Researcher: The target is a bacterial two-component system response regulator. The site mixes greasy helix side chains, acidic groups and a strand with exposed backbone, so a binder has to cover nonpolar surface while accommodating polar atoms. Our binder is a nanobody, and both chains are numbered sequentially, without an antibody scheme.

Target: MTKKVLIVDDEQNIVTALEYLLGQSGYQVEVAQNGEEALAVVDSFAPDLVLLDVMMPRVNGYEVCRRLRERPEWRHVKIVMLSAKGREVEVSKGISLGADLYVVKPFSNTELVAQIDALLAGA

Starting nanobody: QVQLVESGGGMVQPGGSLRLSCAASGFIFSEDLMSWVRRAPGKGPEWVSDIGADGTETYYADSVKGRFTISRDNAKNTLYLQMNSLKPEDTALYYCVKLNRSPSYITASWGQGTQVTVSS

Predicted structure:
């Protein structure tokens, strides 16, 4: 069964690089550029993992995470948050909302894909 | 080995009070931000409160501001949550949470939780 990854980020350079690397790793990948798009597509795409930028206008990554964790059908979905904000309070907030991993920018794209591999393999 | 053990939960009537404790071991408690998180039956986790390492910075979810007070005793490696004016919606399993620090990739350790039930 091909695992599905939803990338939610408006930074095109990050999205382009991650979409390519995740596709090469055999994942089915979809992209949403903001929280509204992510919430609209999650039911039809049914991701196994959501790679979620925190700082987005209107519906931010914390709100997306909260909404996904409130729904029983999405409780198993792995959530990886990405953020330039590495202060303990920001990290604690993301983790406390149910993120499985919080990643502070800047990060290595290849190392991030390895972390995603580990999350999806371990289940 | 990080260990977090919550206690102090119980049944109370609306308007009542409880004080939760979390005994911490296996890490340097005084260097870490600590959190309380709760999970109501059938729902996802909800952040409640954070306290900075030295106890001087505190943060609260809007739903508990003015009613709950987080504190810590670094000499006893213990985190506390004083809960006043309890409401039925505060019914949940309450967890003590610690971040597992690394430069870029952060996870968390959770305790087993202590049950708080607010009902008439």
């Amino acid at each position: 069964m091909t695992k599905k990854v939803l990338i939610v980020d408006d930074e095109q350079n990050i999205v382009t690089a991650l979409e390519y690397l995740l596709g090469q790793s055999g994942y089915q990948v979809e992209v949403a550029q903001n929280g509204e798009e992510a919430l609209a597509v999650v039911d039809s795409f049914a991701p196994d993992l959501v790679l979620l930028d925190v700082m987005m206008p209107r519906v931010n990554g914390y709100e997306v995470c909260r909404r996904l964790r409130e729904r029983p059908e999405w409780r198993h979905v792995k959530i990886v948050m990405l953020s330039a904000k590495g202060r303990e309070v920001e990290v604690s907030k993301g983790i406390s909302l149910g993120a499985d991993l919080y990643v502070v920018k800047p990060f290595s794209n290849t190392e991030l894909v390895a972390q995603i591999d580990a999350l999806l393999a371990g289940a | 080995q990080v260990q977090l053990v919550e206690s102090g939960g119980g049944m109370v009537q609306p308007g009542g009070s409880l004080r939760l404790s979390c005994a911490a071991s296996g890490f340097i408690f005084s260097e870490d931000l600590m959190s309380w998180v709760r999970r109501a039956p059938g729902k996802g986790p909800e952040w409640v409160s954070d306290i900075g390492a030295d106890g001087t910075e505190t943060y609260y979810a809007d739903s508990v501001k003015g009613r709950f007070t987080i504190s810590r005793d670094n000499a006893k490696n213990t985190l506390y949550l004083q809960m006043n004016s309890l409401k039925p919606e505060d019914t949940a399993l309450y967890y003590c949470v610690k971040l597992n620090r690394s430069p870029s990739y952060i996870t968390a350790s959770w305790g087993q939780g202590t049950q708080v039930t607010v009902s008439s």

Modeller: The structures and binding effects here are all computed, and only experiments could confirm them. Each trial is compared with the parent, meaning the best design so far.

Researcher: Can I order Leu99→Tyr with Tyr105→His, both in CDR3, without worrying about losing binding?

Modeller: No, binding is predicted to drop. In the parent, Leu99 rests against target Val91, Ser92 and Ile95, while Tyr105 lies among target Leu101, Val103, Glu111, Leu112 and Gln115. The variant has no reliable placement. Crowding at 99 or reduced nonpolar coverage at 105 could be responsible, but the two cannot be separated.

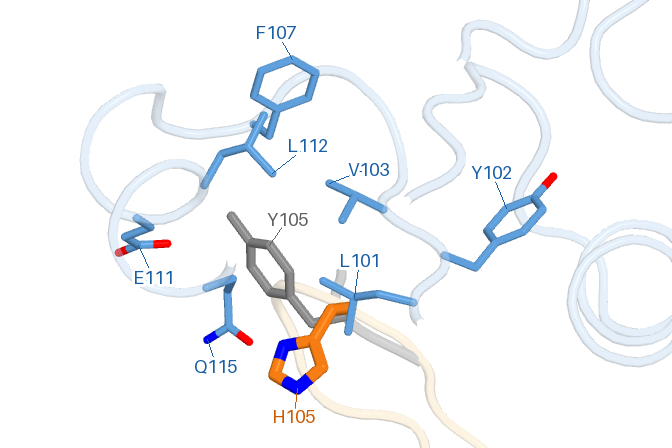
Tyr105→His is shown with the old side chain gray, the new one orange, and target residues including Leu101, Val103 and Leu112 blue. Only one of the repeated predictions is pictured each time, with dashes for its possible hydrogen bonds; the text goes by what most predictions agree on, which may be fewer bonds.

Researcher: What would you expect Ser104→Asp in CDR3 to do to binding?

Modeller: I expect it to weaken binding. Ser104 makes a backbone-to-backbone hydrogen bond with target Val104. Aspartate could make that bond too, so its charge or backbone preferences may be the trouble, though the variant's pose is too uncertain to tell.

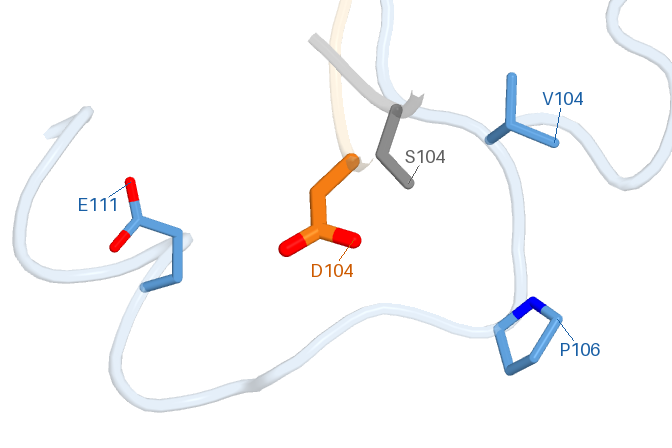
Ser104→Asp is shown with target Val104, Pro106 and Glu111.

Researcher: Judge the Arg101→Asn variant: does binding drop?

Modeller: Yes, it drops in the prediction. This CDR3 arginine forms a salt bridge with target Glu88, which a short, neutral asparagine cannot do. Without a dependable structure for the variant, an effect on the loop's shape is also possible.

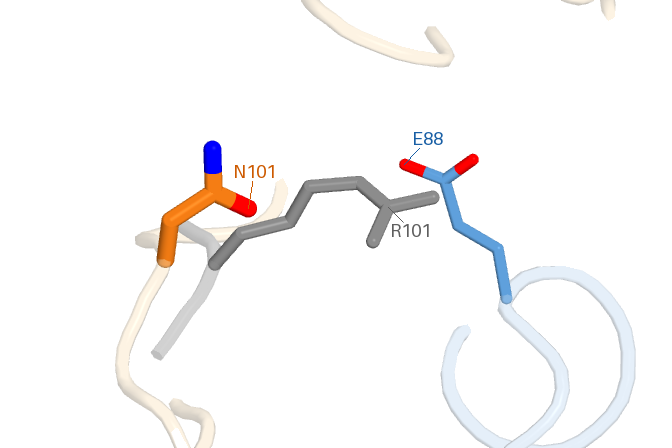
Arg101→Asn is shown with target Glu88.

Researcher: Can I order Ala108→Trp without losing binding?

Modeller: No, expect weaker binding. Ala108 in CDR3 sets its methyl group against target Ile95. An indole may be too bulky for that space, although where it would settle is unresolved.

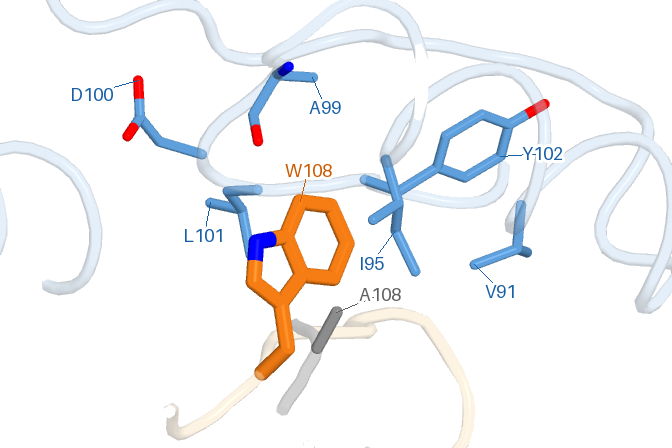
Ala108→Trp is shown with target residues including Val91, Ile95 and Tyr102.

Researcher: What should Ile106→Asp do to binding, if anything?

Modeller: It is predicted to weaken it. Ile106 in CDR3 touches target Val91 and pairs its backbone with that of target Tyr102. The variant cannot be placed with confidence, but a carboxylate would plausibly pay to shed water beside a nonpolar valine. The starting design remains the parent.

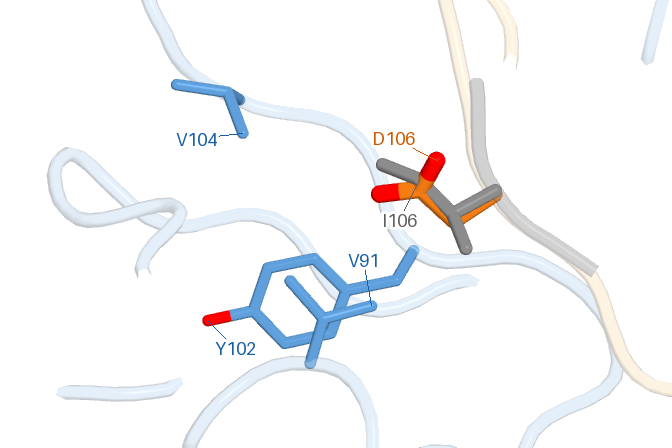
Ile106→Asp is shown with target Val91, Tyr102 and Val104.

Researcher: Judge Leu33→Phe in CDR1: does binding drop?

Modeller: No, predicted binding climbs sharply, and this becomes the parent. Leucine reaches only Glu88 on the target helix, whereas phenylalanine spreads across Glu88, Val89 and Ser92. A flat ring seems to cover this surface better. The salt bridge from binder Arg101 to target Glu88 disappears, so that pairing is apparently dispensable here.

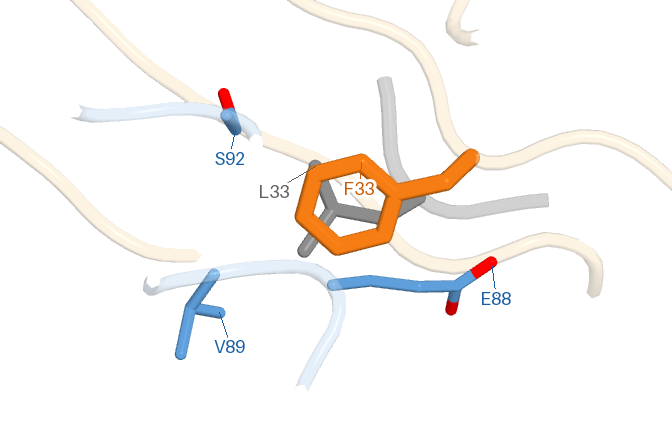
Leu33→Phe is shown with target Glu88, Val89 and Ser92.

Researcher: Can I order Tyr105→Arg with Ile106→Glu and count on keeping binding?

Modeller: No, a large loss is predicted. The parent's Tyr105 contacts target Leu101, Val103, Glu111 and Gln115, and its Ile106 lies against target Val91 and Tyr102. No trustworthy pose emerges for the variant. Both replacements bring charge to largely nonpolar surface, a likely cost that cannot be assigned to either alone.

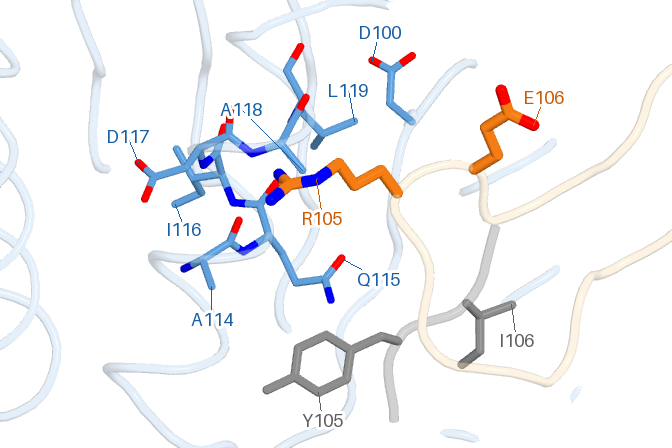
Tyr105→Arg and Ile106→Glu are laid onto the parent's pose, with target residues including Asp100, Gln115 and Ala118.

Researcher: What would you expect from Ile106→Trp?

Modeller: Stronger predicted binding, and the replacement is carried forward. Tryptophan keeps the contacts with target Val91 and Tyr102, including the backbone hydrogen bond, and also reaches target Glu88. Its broad ring probably buries more surface, outweighing the contact that binder Tyr105 loses with target Glu111.

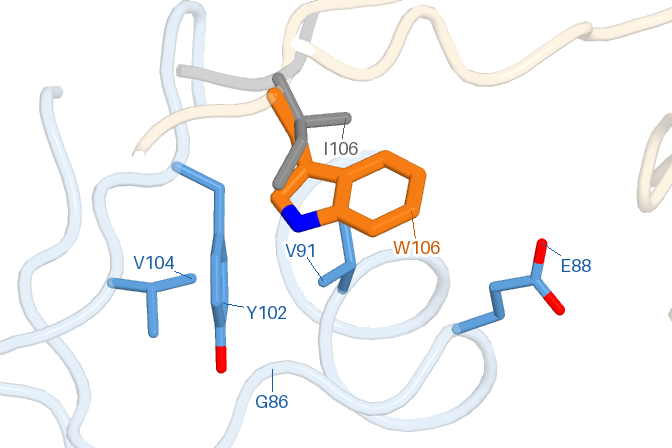
Ile106→Trp is shown with target residues including Glu88, Val91 and Tyr102.

Researcher: Judge Phe33→Val: does binding drop?

Modeller: Yes, computed binding drops steeply. Valine still touches target Glu88 but gives up Val89 and Ser92. Being hydrophobic appears insufficient when the side chain is too short to span this patch.

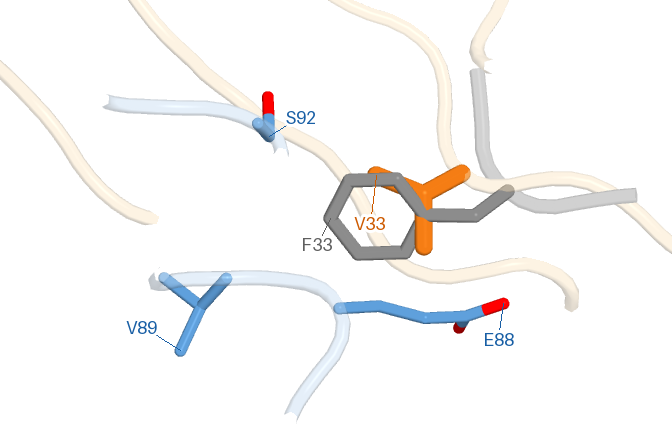
Phe33→Val is shown with target Glu88, Val89 and Ser92.

Researcher: Can I order Asp50→His with Tyr59→Met, both in CDR2, without risking binding?

Modeller: No, binding is expected to fall a long way. Histidine trades the hydrogen bond from Asp50 to target Ser92 for contacts with target Glu88 and Val89, while methionine touches Val89 as tyrosine does. The binder's framework gains contacts with target Lys93 and Ser96, but its Phe33 loses Val89 and Ser92, and its Gly42 loses a backbone hydrogen bond to target Arg75. Together the replacements may shift how the nanobody sits on the helix.

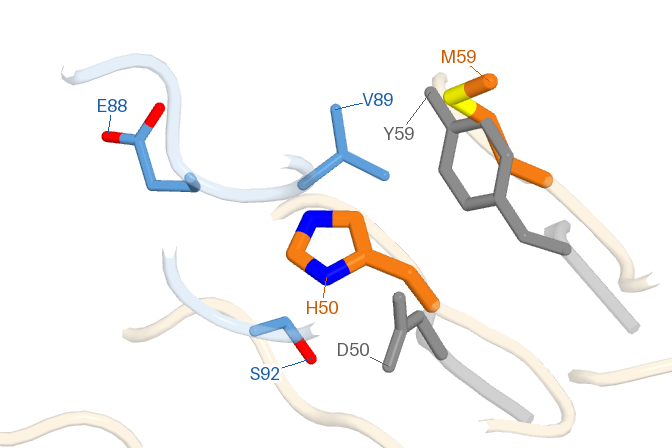
Asp50→His and Tyr59→Met are shown with target Glu88, Val89 and Ser92.

Researcher: What would Tyr59→Phe alone do to binding?

Modeller: Probably nothing, by the prediction, so the parent keeps tyrosine. Either ring leans on target Val89, suggesting that the hydroxyl adds little. The bond from binder Gly42 to target Arg75 goes here too, at no evident cost.

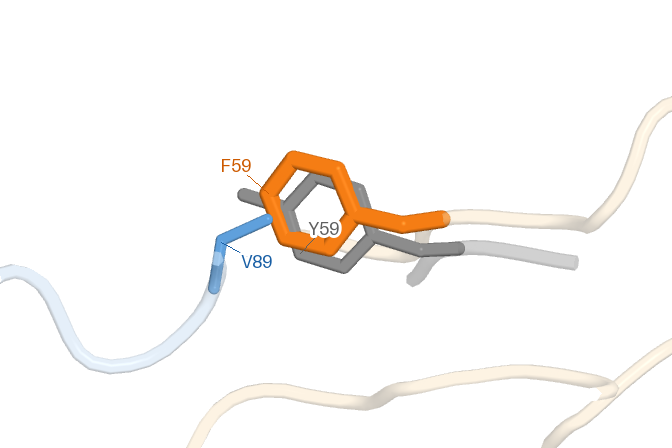
Tyr59→Phe is shown with target Val89.

Researcher: Judge Phe33→Gln: does binding drop?

Modeller: Yes, it is predicted to drop heavily. Glutamine only grazes target Glu88 and Ser92 and misses Val89, and binder Leu99 loses touch with Glu88. A flexible polar chain seems a poor substitute for a rigid ring face.

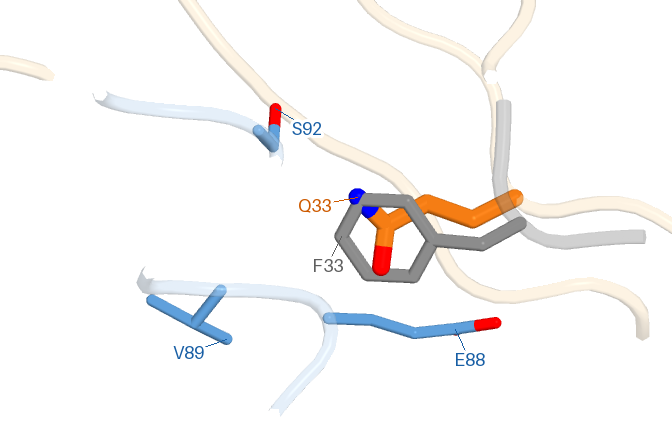
Phe33→Gln is shown with target Glu88, Val89 and Ser92.

Researcher: Can I order Pro103→Gly with Ser104→Pro in CDR3 without losing binding?

Modeller: Yes, binding is predicted to improve, and both enter the parent. Position 103 has no persistent target contact before or after, and Pro104 keeps the backbone hydrogen bond with target Val104. Next door, binder Tyr105 gains contacts with target Glu111 and Leu112, plus a hydrogen bond to the Leu112 backbone. Glycine frees a backbone and proline restricts it, so the pair may reshape the loop and seat the tyrosine better. Neither can be credited separately.

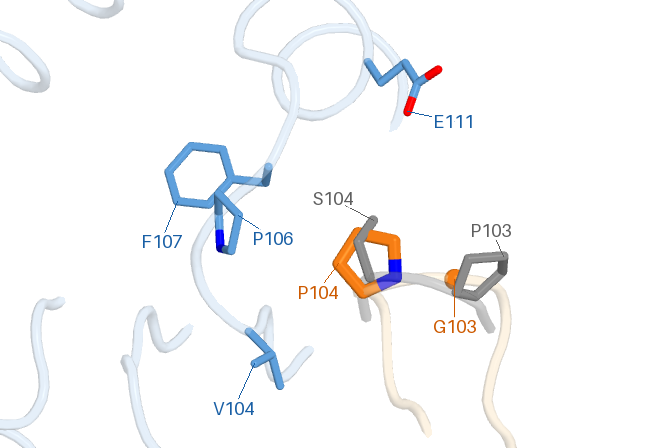
Pro103→Gly and Ser104→Pro are shown with target Val104, Pro106, Phe107 and Glu111.

Researcher: What would you expect Gly52→Ile in CDR2 to do?

Modeller: I expect binding to stay about the same. Neither residue makes lasting contact with the target, so the added side chain presumably has nothing to grip. The parent keeps glycine.

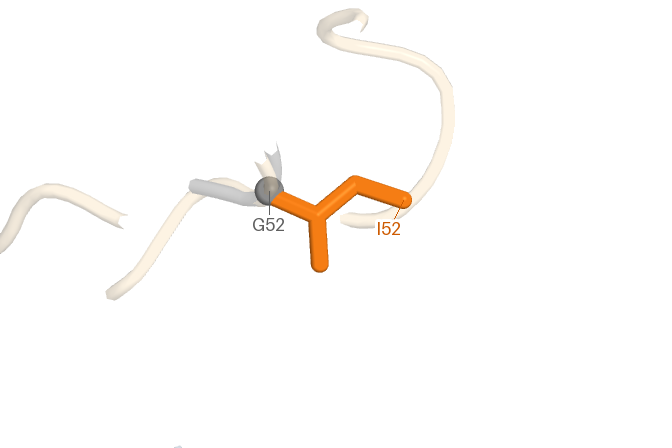
Gly52→Ile is shown with no target residue near enough to draw.

Researcher: Judge Phe33→His: does binding drop?

Modeller: No, modelled binding holds steady, and the parent is unchanged. Histidine covers target Glu88 and Val89, though not Ser92, and binder Trp47 picks up target Lys93. Since histidine is fairly polar, this suggests that a flat aromatic shape matters more here than greasiness.

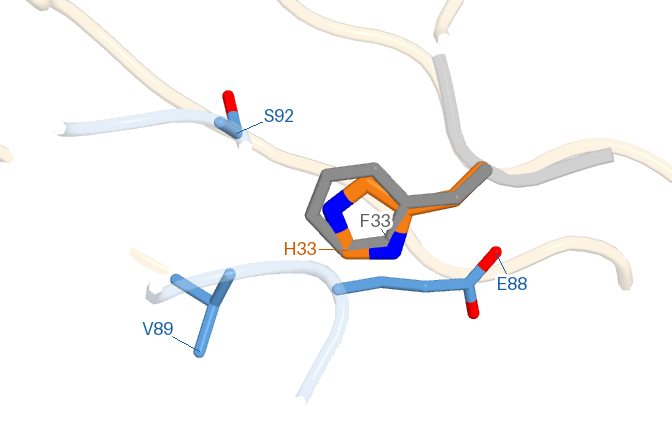
Phe33→His is shown with target Glu88, Val89 and Ser92.

Researcher: Can I order Asp50→Tyr with Tyr105→Phe without worrying about binding?

Modeller: No, the prediction is weaker binding. Phe105 keeps the tyrosine's packing but lacks the hydroxyl to bond with the backbone of target Leu112. Tyr50 gives up the hydrogen bond to target Ser92 and lies against Glu88 and Val89. Meanwhile, binder Phe33 loses target Val89 and Ser92, and binder Leu99 loses Glu88. Binder Trp47 gains a hydrogen bond to Ser92 and contact with target Lys93, and binder Glu57 forms a salt bridge with target Arg87, but these apparently fail to compensate. Either replacement, or both, could account for the loss.

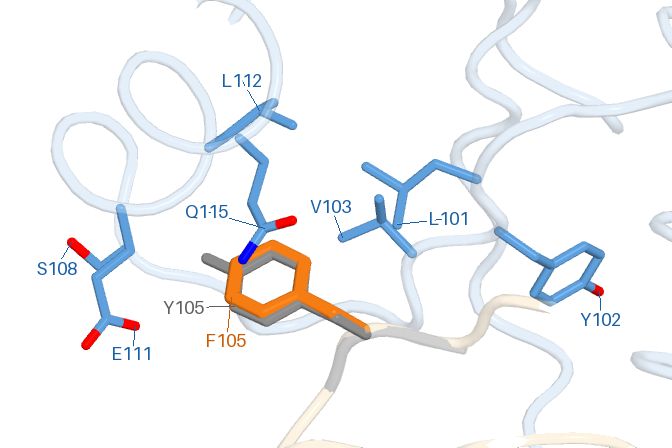
Tyr105→Phe is shown with target residues including Leu101, Val103, Glu111, Leu112 and Gln115.

Researcher: What would you expect Phe33→Glu to do to binding?

Modeller: I expect it to weaken binding greatly. Glutamate loses target Val89 and Ser92 and sits against target Glu88, where the like charges probably repel. Binder Trp110 also loses contact with target Ile95. The parent stays as it is.

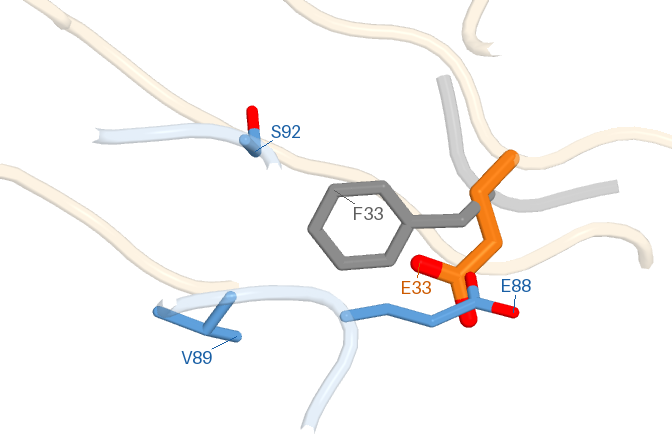
Phe33→Glu is shown with target Glu88, Val89 and Ser92.

Researcher: Which design comes out best overall?

Modeller: The one carrying Leu33→Phe, Pro103→Gly, Ser104→Pro and Ile106→Trp. Its predicted binding is far better than the starting design's, and its interface is modelled with confidence.

Final nanobody: QVQLVESGGGMVQPGGSLRLSCAASGFIFSEDFMSWVRRAPGKGPEWVSDIGADGTETYYADSVKGRFTISRDNAKNTLYLQMNSLKPEDTALYYCVKLNRSGPYWTASWGQGTQVTVSS

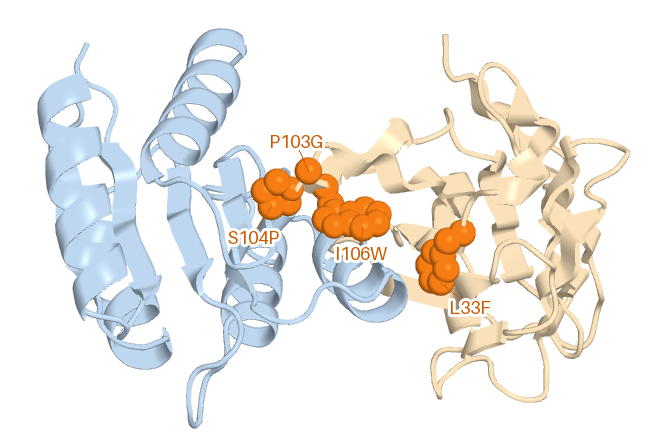
The whole final complex is shown with the target pale blue, the binder pale orange, and side chains that differ from the start as orange spheres.

Researcher: What does this target want from a binder?

Modeller: On the target helix bearing Glu88, Val89 and Ser92, the predictions favor a flat ring at binder position 33, either phenylalanine or histidine. Around it, the best design has Ser35 and Asp50 hydrogen-bonding to target Ser92, and Leu99 covering target Val91 and Ile95. Tyrosine and phenylalanine serve about equally at binder position 59. Framework residues Val37, Pro45, Trp47 and Trp110 cover the target from Ile95 to Leu97, though no trial varies them.

Along the target strand, they favor a CDR3 that pairs its backbone with target Tyr102 and Val104. That loop does best with tryptophan at 106, glycine and proline together at 103 and 104, and Tyr105 lodged between the strand and the helix bearing target Leu112.

They disfavor aliphatic, flexible polar or acidic side chains at binder position 33, aspartate at 104 or 106, asparagine in place of Arg101, and tryptophan at 108. Rings at 50 and departures from Leu99 or Tyr105 also fare poorly, but only paired replacements test them, so those cautions are less certain.